# Binder contacts around the Cys-Gly-Phe-Ser motif of glutaredoxin-related protein 5

The most distinctive residue of this site is a phenylalanine. It belongs to the Cys-Gly-Phe-Ser motif of mitochondrial glutaredoxin-related protein 5 from Neoptera, a member of a protein family known for handling iron-sulfur clusters. The binder is a 91-residue minibinder that lays two helices across the motif and the neighboring target helices. All structures and binding effects described here are predictions; nothing has been measured.

Target sequence: MSGKLILRQLLRQGIVAQRMPMFKRFESATTASGATNFNKDTLKQLVNTNKVVIFMKGNPEAPKCGFSNAVVQILRMHGVQYDAHDVLQSDELRQSIKEFSDWPTIPQVYINGEFVGGCDILLQMHQSGDLIEELKKVGIESILLKEADNKDNTKAD

Starting design: QKDKYRYIYNKYYRSELLRLDRIIIDDLEGNLEEDDDDDDDELKADLRIAKIALKFLENNLDEVDGEEEKIFEEYMEKLRSIIAKLRKKLQ

Computed backbone of the complex, before any changes:
């Protein structure tokens, strides 16, 4: 069984204790087209710049494919702050992030520096509520949970 | 706990889930209309996404009525057609 399939199975079950790498903000190397260094160390720093980091086609204000759009919309529904990187700005980034994750498609979602999956896995986690749990593990309370708690309390009154 | 989240989504946020399905369906239909030499990895991802969207609608059809039921049935028909076409391309 490939490492990609094992990771997806573990994420579906909602239980993988991830080791937390040291979080660093790394601004100058993330978008510099003159930097040729989308090597493994640079990408590791990049996926750790925020609790949620995505690689997508386009940007959150103008996604260039529907799957990237779907990921952006899911994150907005949960009220998540995230860093987004437009792989259409650099073919080197696009290829290197696929090799880094061992995942052949865009978009890609990282939570706490660990690859979670693409649009398919995020959609499944969103539909099941597993995404609320994963966000909670890294200290993010989804606004969908807040809204649901408020509505249930109001109905009880 | 997963049942609580599923209940919350079905009861309070279903219209947002249908909007996501619409975005996904529109993208998948557009990709199929291009009818070019797609990468197998892209086609496999498309197929997985279409199946996930279809399964959600199938599992929740009995909890909707009226206009939402019609939308579910429309989207399910579109997704089944998309899945059939993707499977043919992957042969």
């Amino acid at each position: 069984m490939s490492g990609k399939l094992i990771l997806r199975q573990l994420l579906r079950q909602g239980i993988v204790a991830q080791r937390m790498p040291m979080f660093k903000r790394f601004e100058s190397a993330t978008t510099a087209s003159g930097a040729t260094n989308f090597n493994k160390d640079t990408l590791k720093q990049l996926v750790n710049t925020n609790k949620v980091v995505i690689f997508m086609k386009g940007n959150p204000e103008a996604p260039k494919c529907g799957f990237s759009n779907a990921v952006v919309q899911i994150l907005r529904m949960h009220g998540v702050q995230y860093d987004a990187h437009d792989v259409l700005q650099s073919d080197e980034l696009r290829q290197s992030i696929k090799e880094f994750s061992d995942w052949p498609t865009i978009p890609q979602v990282y939570i706490n520096g660990e690859f979670v999956g693409g649009c398919d896995i995020l959609l499944q986690m969103h539909q099941s509520g597993d995404l609320i749990e994963e966000l909670k593990k890294v200290g993010i309370e989804s606004i969908l949970l807040k809204e649901a708690d408020n509505k249930d309390n109001t109905k009880a009154d | 706990q997963k049942d609580k989240y599923r209940y919350i989504y079905n009861k309070y946020y279903r219209s947002e889930l249908l909007r996501l399905d619409r975005i996904i369906i529109d993208d998948l239909e557009g990709n199929l209309e291009e009818d070019d030499d797609d990468d197998d990895d892209e086609l496999k991802a498309d197929l997985r996404i279409a199946k996930i969207a279809l399964k959600f609608l199938e599992n929740n059809l009995d909890e909707v009525d009226g206009e939402e039921e019609k939308i579910f049935e429309e989207y399910m028909e579109k997704l089944r057609s998309i899945i059939a076409k993707l499977r043919k391309k992957l042969q």

The phenylalanine is Phe67 of the target. In the starting model, the binder's Leu28, Asp46 and Ile49 contact it, while binder Asp27 hydrogen-bonds to the backbone of the adjacent Gly66. Charged pairs surround this center: binder Lys2 with target Asp130, Lys4 with Asp149, and Arg48 with Asp120. This design is the first parent.

## Gln73 and Gln127, under the two helices

The first mutant combines R19M, in the middle of helix 1, with F56I, in helix 2. It ranks better than the parent and replaces it. Arg19 hydrogen-bonds to target Gln73, whereas Met19 rests against the same residue without that bond. Phe56 touches Gln127; Ile56 touches Gln127 and also Leu123. The binder shifts in its modelled pose, and Tyr5 exchanges its contacts with Glu133 for a hydrogen bond to the backbone of His126. Added nonpolar contact at Leu123 may help, but the two changes are never separated, so neither can take the credit.

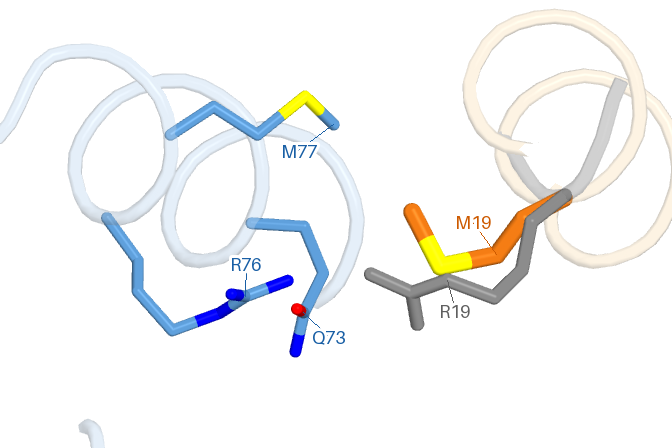
Close-up of R19M with target residues Gln73, Arg76 and Met77; the old side chain is gray, the new one orange and the target's residues blue. Here and below, any dashes link polar atoms that lie close in one sampled model; the text follows the consensus of the predictions, so the two can differ.

## The Thr105 edge and the Gly66 turn

A45L, in helix 2, is expected to leave affinity about where it was, and the parent stays. Ala45 touches only Thr105 of the target, while Leu45 extends to Phe67 and Asp120 as well. The contacts do not explain why this wider reach brings no predicted gain.

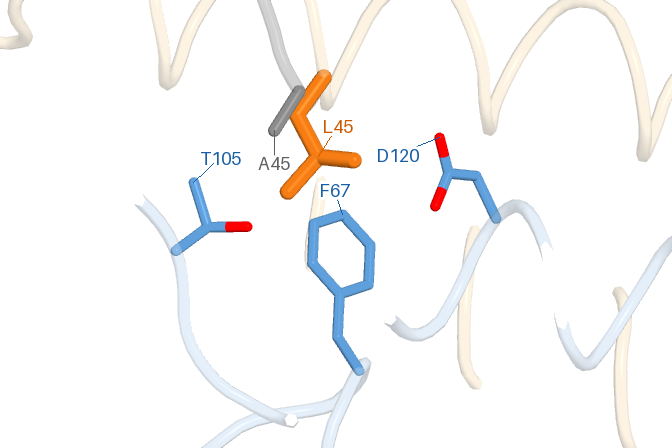
Close-up of A45L with target residues Phe67, Thr105 and Asp120.

D27Q, toward the end of helix 1, is favored by the calculation and becomes part of the parent, alongside Met19 and Ile56. Asp27 contacts Gly66 and hydrogen-bonds to its backbone. Gln27 keeps that bond and adds contacts with Cys65 and Phe67. The likely reason is size: glutamine is longer than aspartate, yet still polar enough to hold the bond.

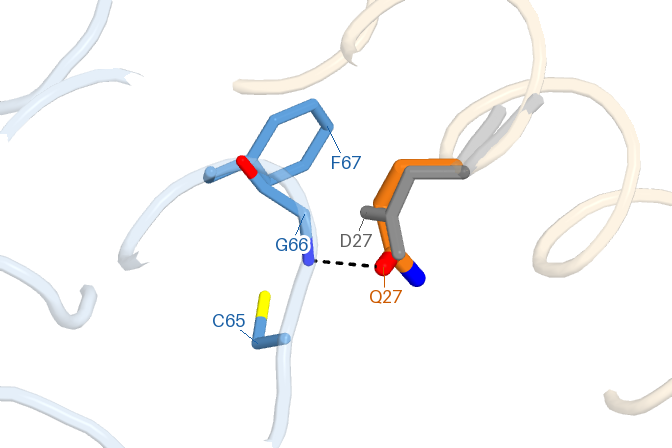
Close-up of D27Q with target residues Cys65, Gly66 and Phe67.

## Ser128, Ala148 and Gln127 along helix 1

The mutant R6K/D46S, with one change in each helix, ranks level with the parent and is not carried forward. Lys6 stays against target Ser128, as Arg6 does. At the other site, Ser46 has only marginal contact with Phe67, where Asp46 has a steady one. Serine is smaller and uncharged, but losing most of this contact appears to cost little.

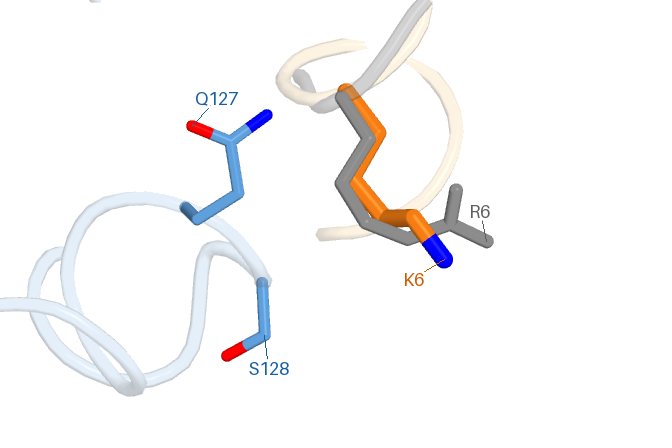
Close-up of R6K with target residues Gln127 and Ser128, the old binder laid onto the new pose.

R6K alone also comes out even with the parent, which is retained. Lys6 again sits against Ser128. Contacts from Tyr5 to Ser128 and from Ala45 to Thr105 drop out, without a clear predicted penalty. Both side chains are long and positively charged, which probably makes them interchangeable here.

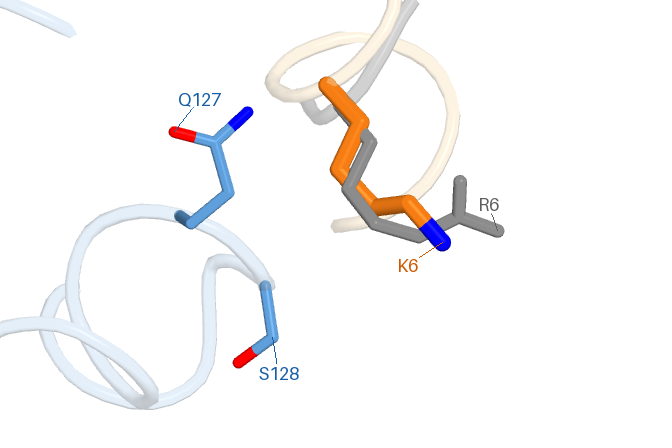
Close-up of R6K with target residues Gln127 and Ser128.

I8F/N10Y, two changes on helix 1, shows no clear difference in predicted affinity, so the parent remains. Ile8 touches target Ala148; Phe8 touches Ala148, Glu147 and Lys151. Tyr10 keeps the hydrogen bond that Asn10 makes to Gln127 and adds contact with that residue. Meanwhile, Tyr9 loses its contacts with Gln127 and Leu144, and Tyr13 loses Lys151. The larger aromatic groups may simply trade new contacts for old ones nearby.

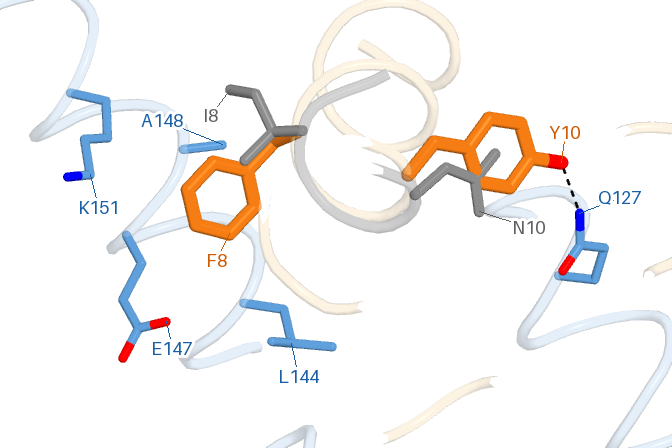
Close-up of I8F and N10Y with target residues Gln127, Leu144, Glu147, Ala148 and Lys151, the old binder laid onto the new pose.

## From Gly66 to Asp130

Q27M returns to the position facing the Gly66 turn, and it is strongly disfavored by the calculation, ranking far worse than the parent. Met27 still touches Cys65, Gly66 and Phe67, just as Gln27 does. What disappears is the hydrogen bond to the backbone of Gly66. Methionine is similar in length but has no amide group, so the missing polar partner is the likeliest reason for the large predicted drop.

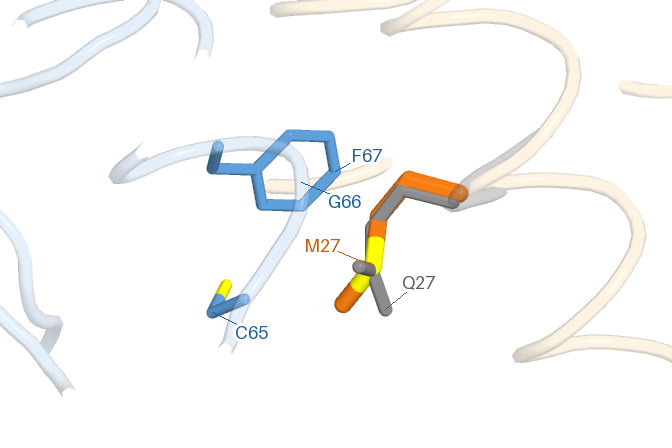
Close-up of Q27M with target residues Cys65, Gly66 and Phe67.

E42Q, near the start of helix 2, leaves the ranking essentially unchanged, and the parent stands. Glu42 has only fleeting contact with Lys98, Pro104 and Thr105 of the target. Gln42 is no more firmly placed, grazing Phe67 and Thr105. Removing a charge probably matters little where contact is so weak.

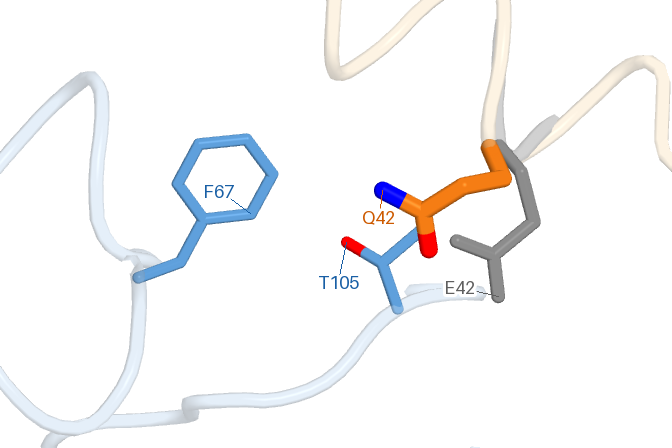
Close-up of E42Q with target residues Phe67 and Thr105, the old binder laid onto the new pose.

K2R, at the start of helix 1, is predicted to bind about as well as the parent, which is kept. Lys2 forms a salt bridge with target Asp130 and touches Gly129 and Glu133. Arg2 does all of this too. The positive charge is preserved, which plausibly explains the even result.

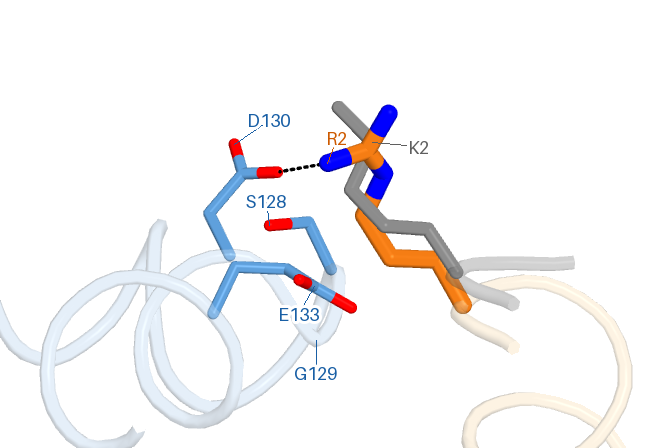
Close-up of K2R with target residues Ser128, Gly129, Asp130 and Glu133.

## Ala148, Asp120 and the nonpolar floor

I8G/I49E, with one change in each helix, is expected to reduce affinity, and the parent is retained. Gly8 has no side chain to keep the contact Ile8 makes with Ala148. Glu49 still reaches Phe67, Cys119 and Asp120, and gains a hydrogen bond to the backbone of Asp120, but it also brings its negative charge close to that aspartate. Lys2 loses contacts with Asp130 and Glu133 as well. Lost nonpolar surface and charge repulsion are both plausible causes, and this pairing cannot tell them apart.

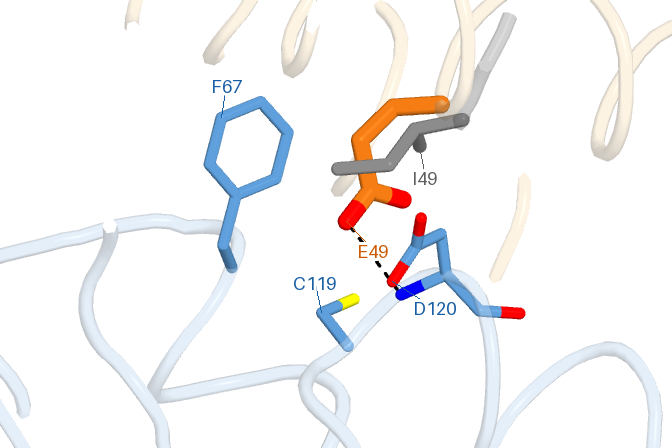
Close-up of I49E with target residues Phe67, Cys119 and Asp120.

I52L, in the middle of helix 2, ranks about equal to the parent and is not adopted. Both side chains touch target Asp120, Leu123 and Gln124. Leucine and isoleucine are alike in size and equally nonpolar, so a near-tie is unsurprising.

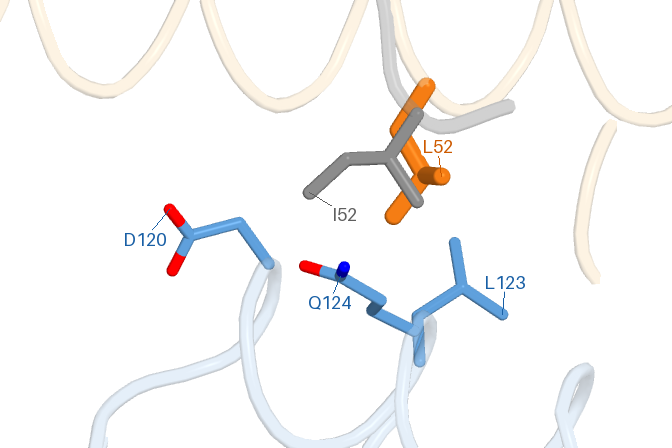
Close-up of I52L with target residues Asp120, Leu123 and Gln124.

A45Y tries an aromatic group at the Thr105 edge, and the calculation sees no real change; the parent holds. Tyr45 touches Phe67, Thr105 and Asp120, and hydrogen-bonds to the backbone of Cys119. Elsewhere, Tyr9 loses contact with Leu144, and Gln27 loses contact with Cys65. Those losses may offset the gains at position 45.

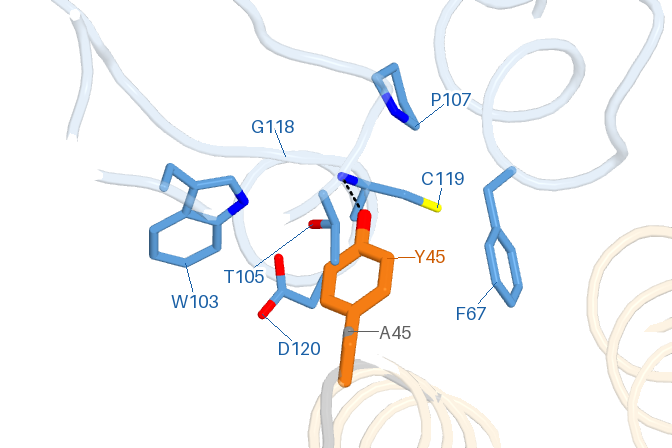
Close-up of A45Y with target residues Phe67, Trp103, Thr105, Pro107, Gly118, Cys119 and Asp120.

I8V/R48Y, one change in each helix, is predicted to perform much like the parent, which stays in place. Val8 keeps contact with Ala148 and adds Lys151. Tyr48 still touches Asp120 but gives up the salt bridge that Arg48 makes with it. Losing a charged pair would be expected to cost something, yet no cost shows in this combination, and the contacts do not settle why.

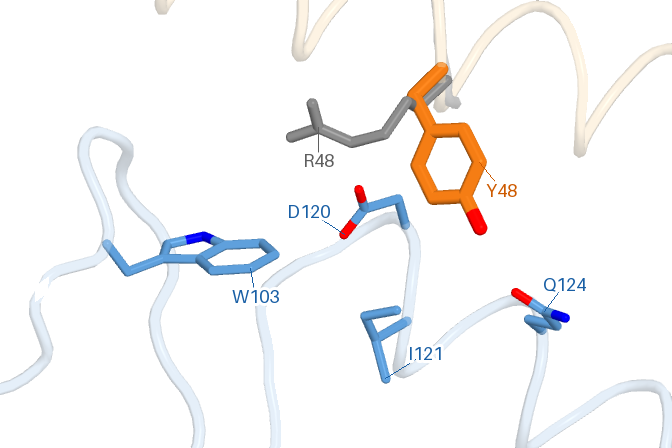
Close-up of R48Y with target residues Trp103, Asp120, Ile121 and Gln124.

## Pro104 and the outer ends of the site

D41Y, near the start of helix 2, neither gains nor loses clearly in predicted affinity, and it is left out of the parent. Asp41 and Tyr41 both rest against target Pro104. An aromatic ring often suits proline, but here the recorded partner is the same, and Ala45 loses its contact with Thr105.

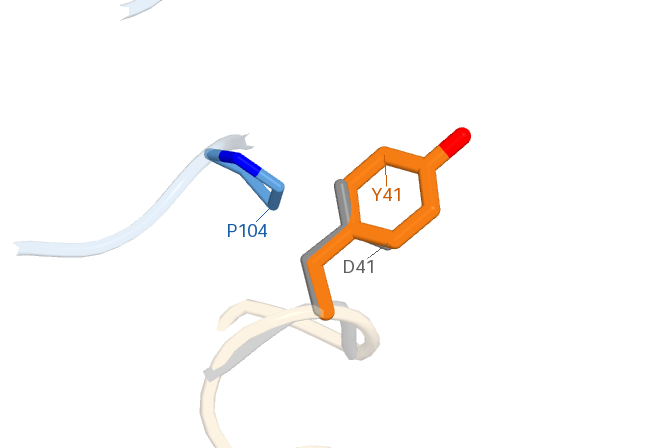
Close-up of D41Y with target residue Pro104, the old binder laid onto the new pose.

Q1N, in the loop before helix 1, ranks on a par with the parent, which continues unchanged. Gln1 has no lasting contact with the target in the parent, and Asn1 only grazes Glu133 and Leu145. One small polar side chain replaces another at a loose edge, so little effect is expected.

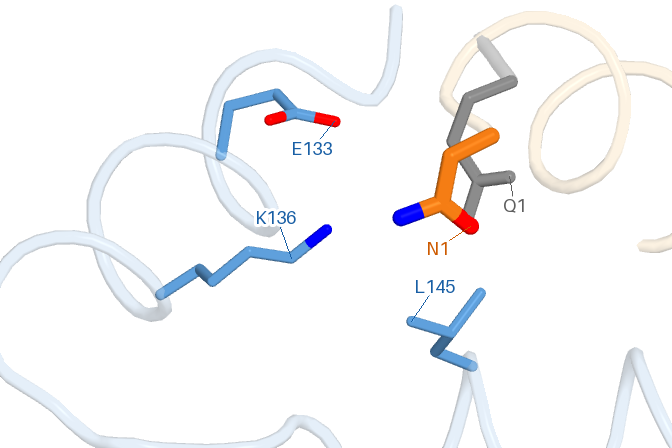
Close-up of Q1N with target residues Glu133, Lys136 and Leu145, the old binder laid onto the new pose.

K2Y has no clear effect on predicted affinity, and Lys2 remains in the parent. Tyr2 gives up the salt bridge with Asp130, keeps contact with Gly129 and Glu133, and adds Ile132 and Leu145. Aromatic contact may compensate for the lost charge pairing.

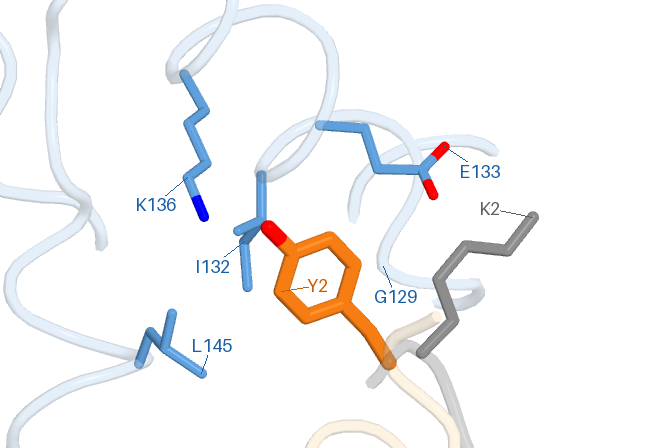
Close-up of K2Y with target residues Gly129, Ile132, Glu133, Lys136 and Leu145, the old binder laid onto the new pose.

K4R/Y7S, both on helix 1, ranks alongside the parent without displacing it. Lys4 forms a salt bridge with target Asp149; Arg4 pairs with both Asp149 and Asp152. Neither Tyr7 nor Ser7 has a lasting contact with the target. The additional charge pairing brings no visible predicted benefit, perhaps because this end of the site is rather exposed.

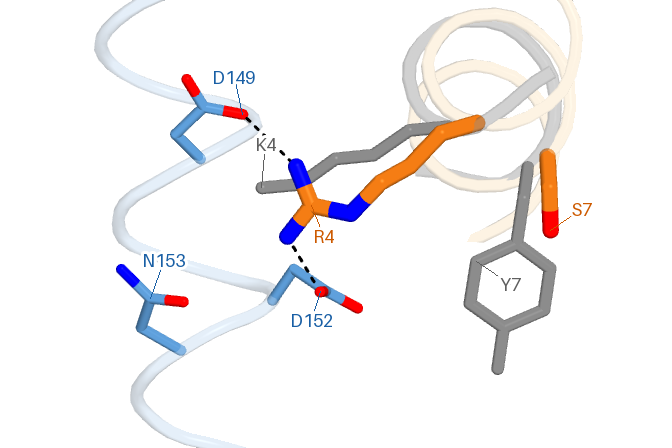
Close-up of K4R and Y7S with target residues Asp149, Asp152 and Asn153, the old binder laid onto the new pose.

E42D, at the helix 2 edge, is computed to be roughly equivalent to the parent, which is kept. Asp42 only brushes Thr105, and the steadier contact from Ala45 to Thr105 is lost. Aspartate keeps the charge of glutamate but is shorter, a small difference at a position with so little contact.

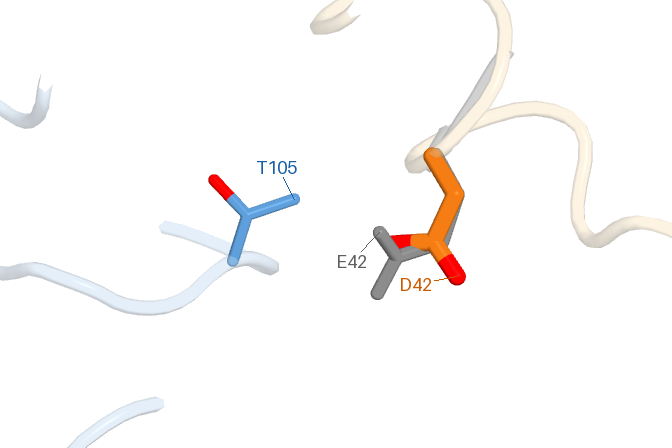
Close-up of E42D with target residue Thr105, the old binder laid onto the new pose.

The best design overall is therefore the parent that carries R19M, F56I and D27Q. It ranks far better than the starting design, and its modelled interface is confident.

Final design: QKDKYRYIYNKYYRSELLMLDRIIIDQLEGNLEEDDDDDDDELKADLRIAKIALKILENNLDEVDGEEEKIFEEYMEKLRSIIAKLRKKLQ

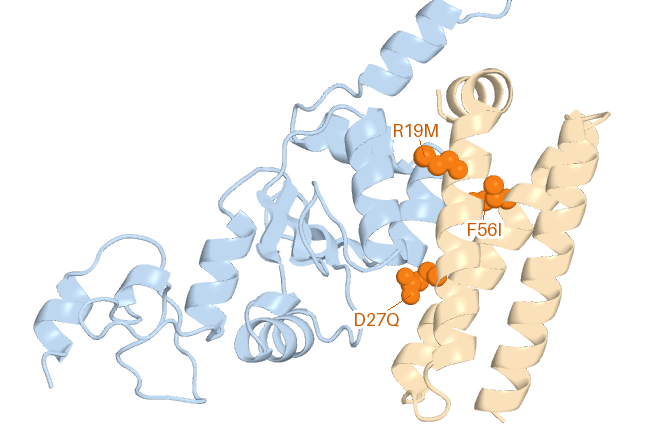
The whole final complex, with the target pale blue, the binder pale orange and the side chains that differ from the start shown as orange spheres.

## What this target wants from a binder

The clearest lesson lies opposite Gly66. At binder position 27, the predictions favor a side chain long enough to touch Cys65 and Phe67 and polar enough to hydrogen-bond to the Gly66 backbone. Glutamine does both. Aspartate keeps the bond with less reach and ranks lower; methionine keeps the reach without the bond and ranks far lower.

Around that point, the modelled interface rests on nonpolar side chains. Leu20 meets Ala70, Ile74, Met77 and Leu123; Ile24 and Leu28 meet Phe67; Ile49 lies against Phe67 and Cys119; and Ile52 covers Leu123. Leucine serves as well as isoleucine at position 52. Met19 and Ile56 belong to the favored set, though their separate contributions are unknown.

Positions 8 and 49 call for caution. Glycine at 8 together with glutamate at 49 is predicted to weaken binding, so it seems prudent to keep a nonpolar side chain facing Ala148 and to avoid a negative charge beside Asp120. Which change does the harm remains open. Valine or phenylalanine at position 8 appears tolerable in the combinations tried.

The rim is more forgiving. Positively charged side chains at positions 2, 4 and 6 suit the acidic residues or Ser128 nearby, but exchanging lysine and arginine changes little, and tyrosine at position 2 ranks about the same. Positions 1, 41, 42 and 45 also tolerate the changes tried. For this target, the predictions favor securing the Gly66 bond and the nonpolar center before adding contacts at the edges.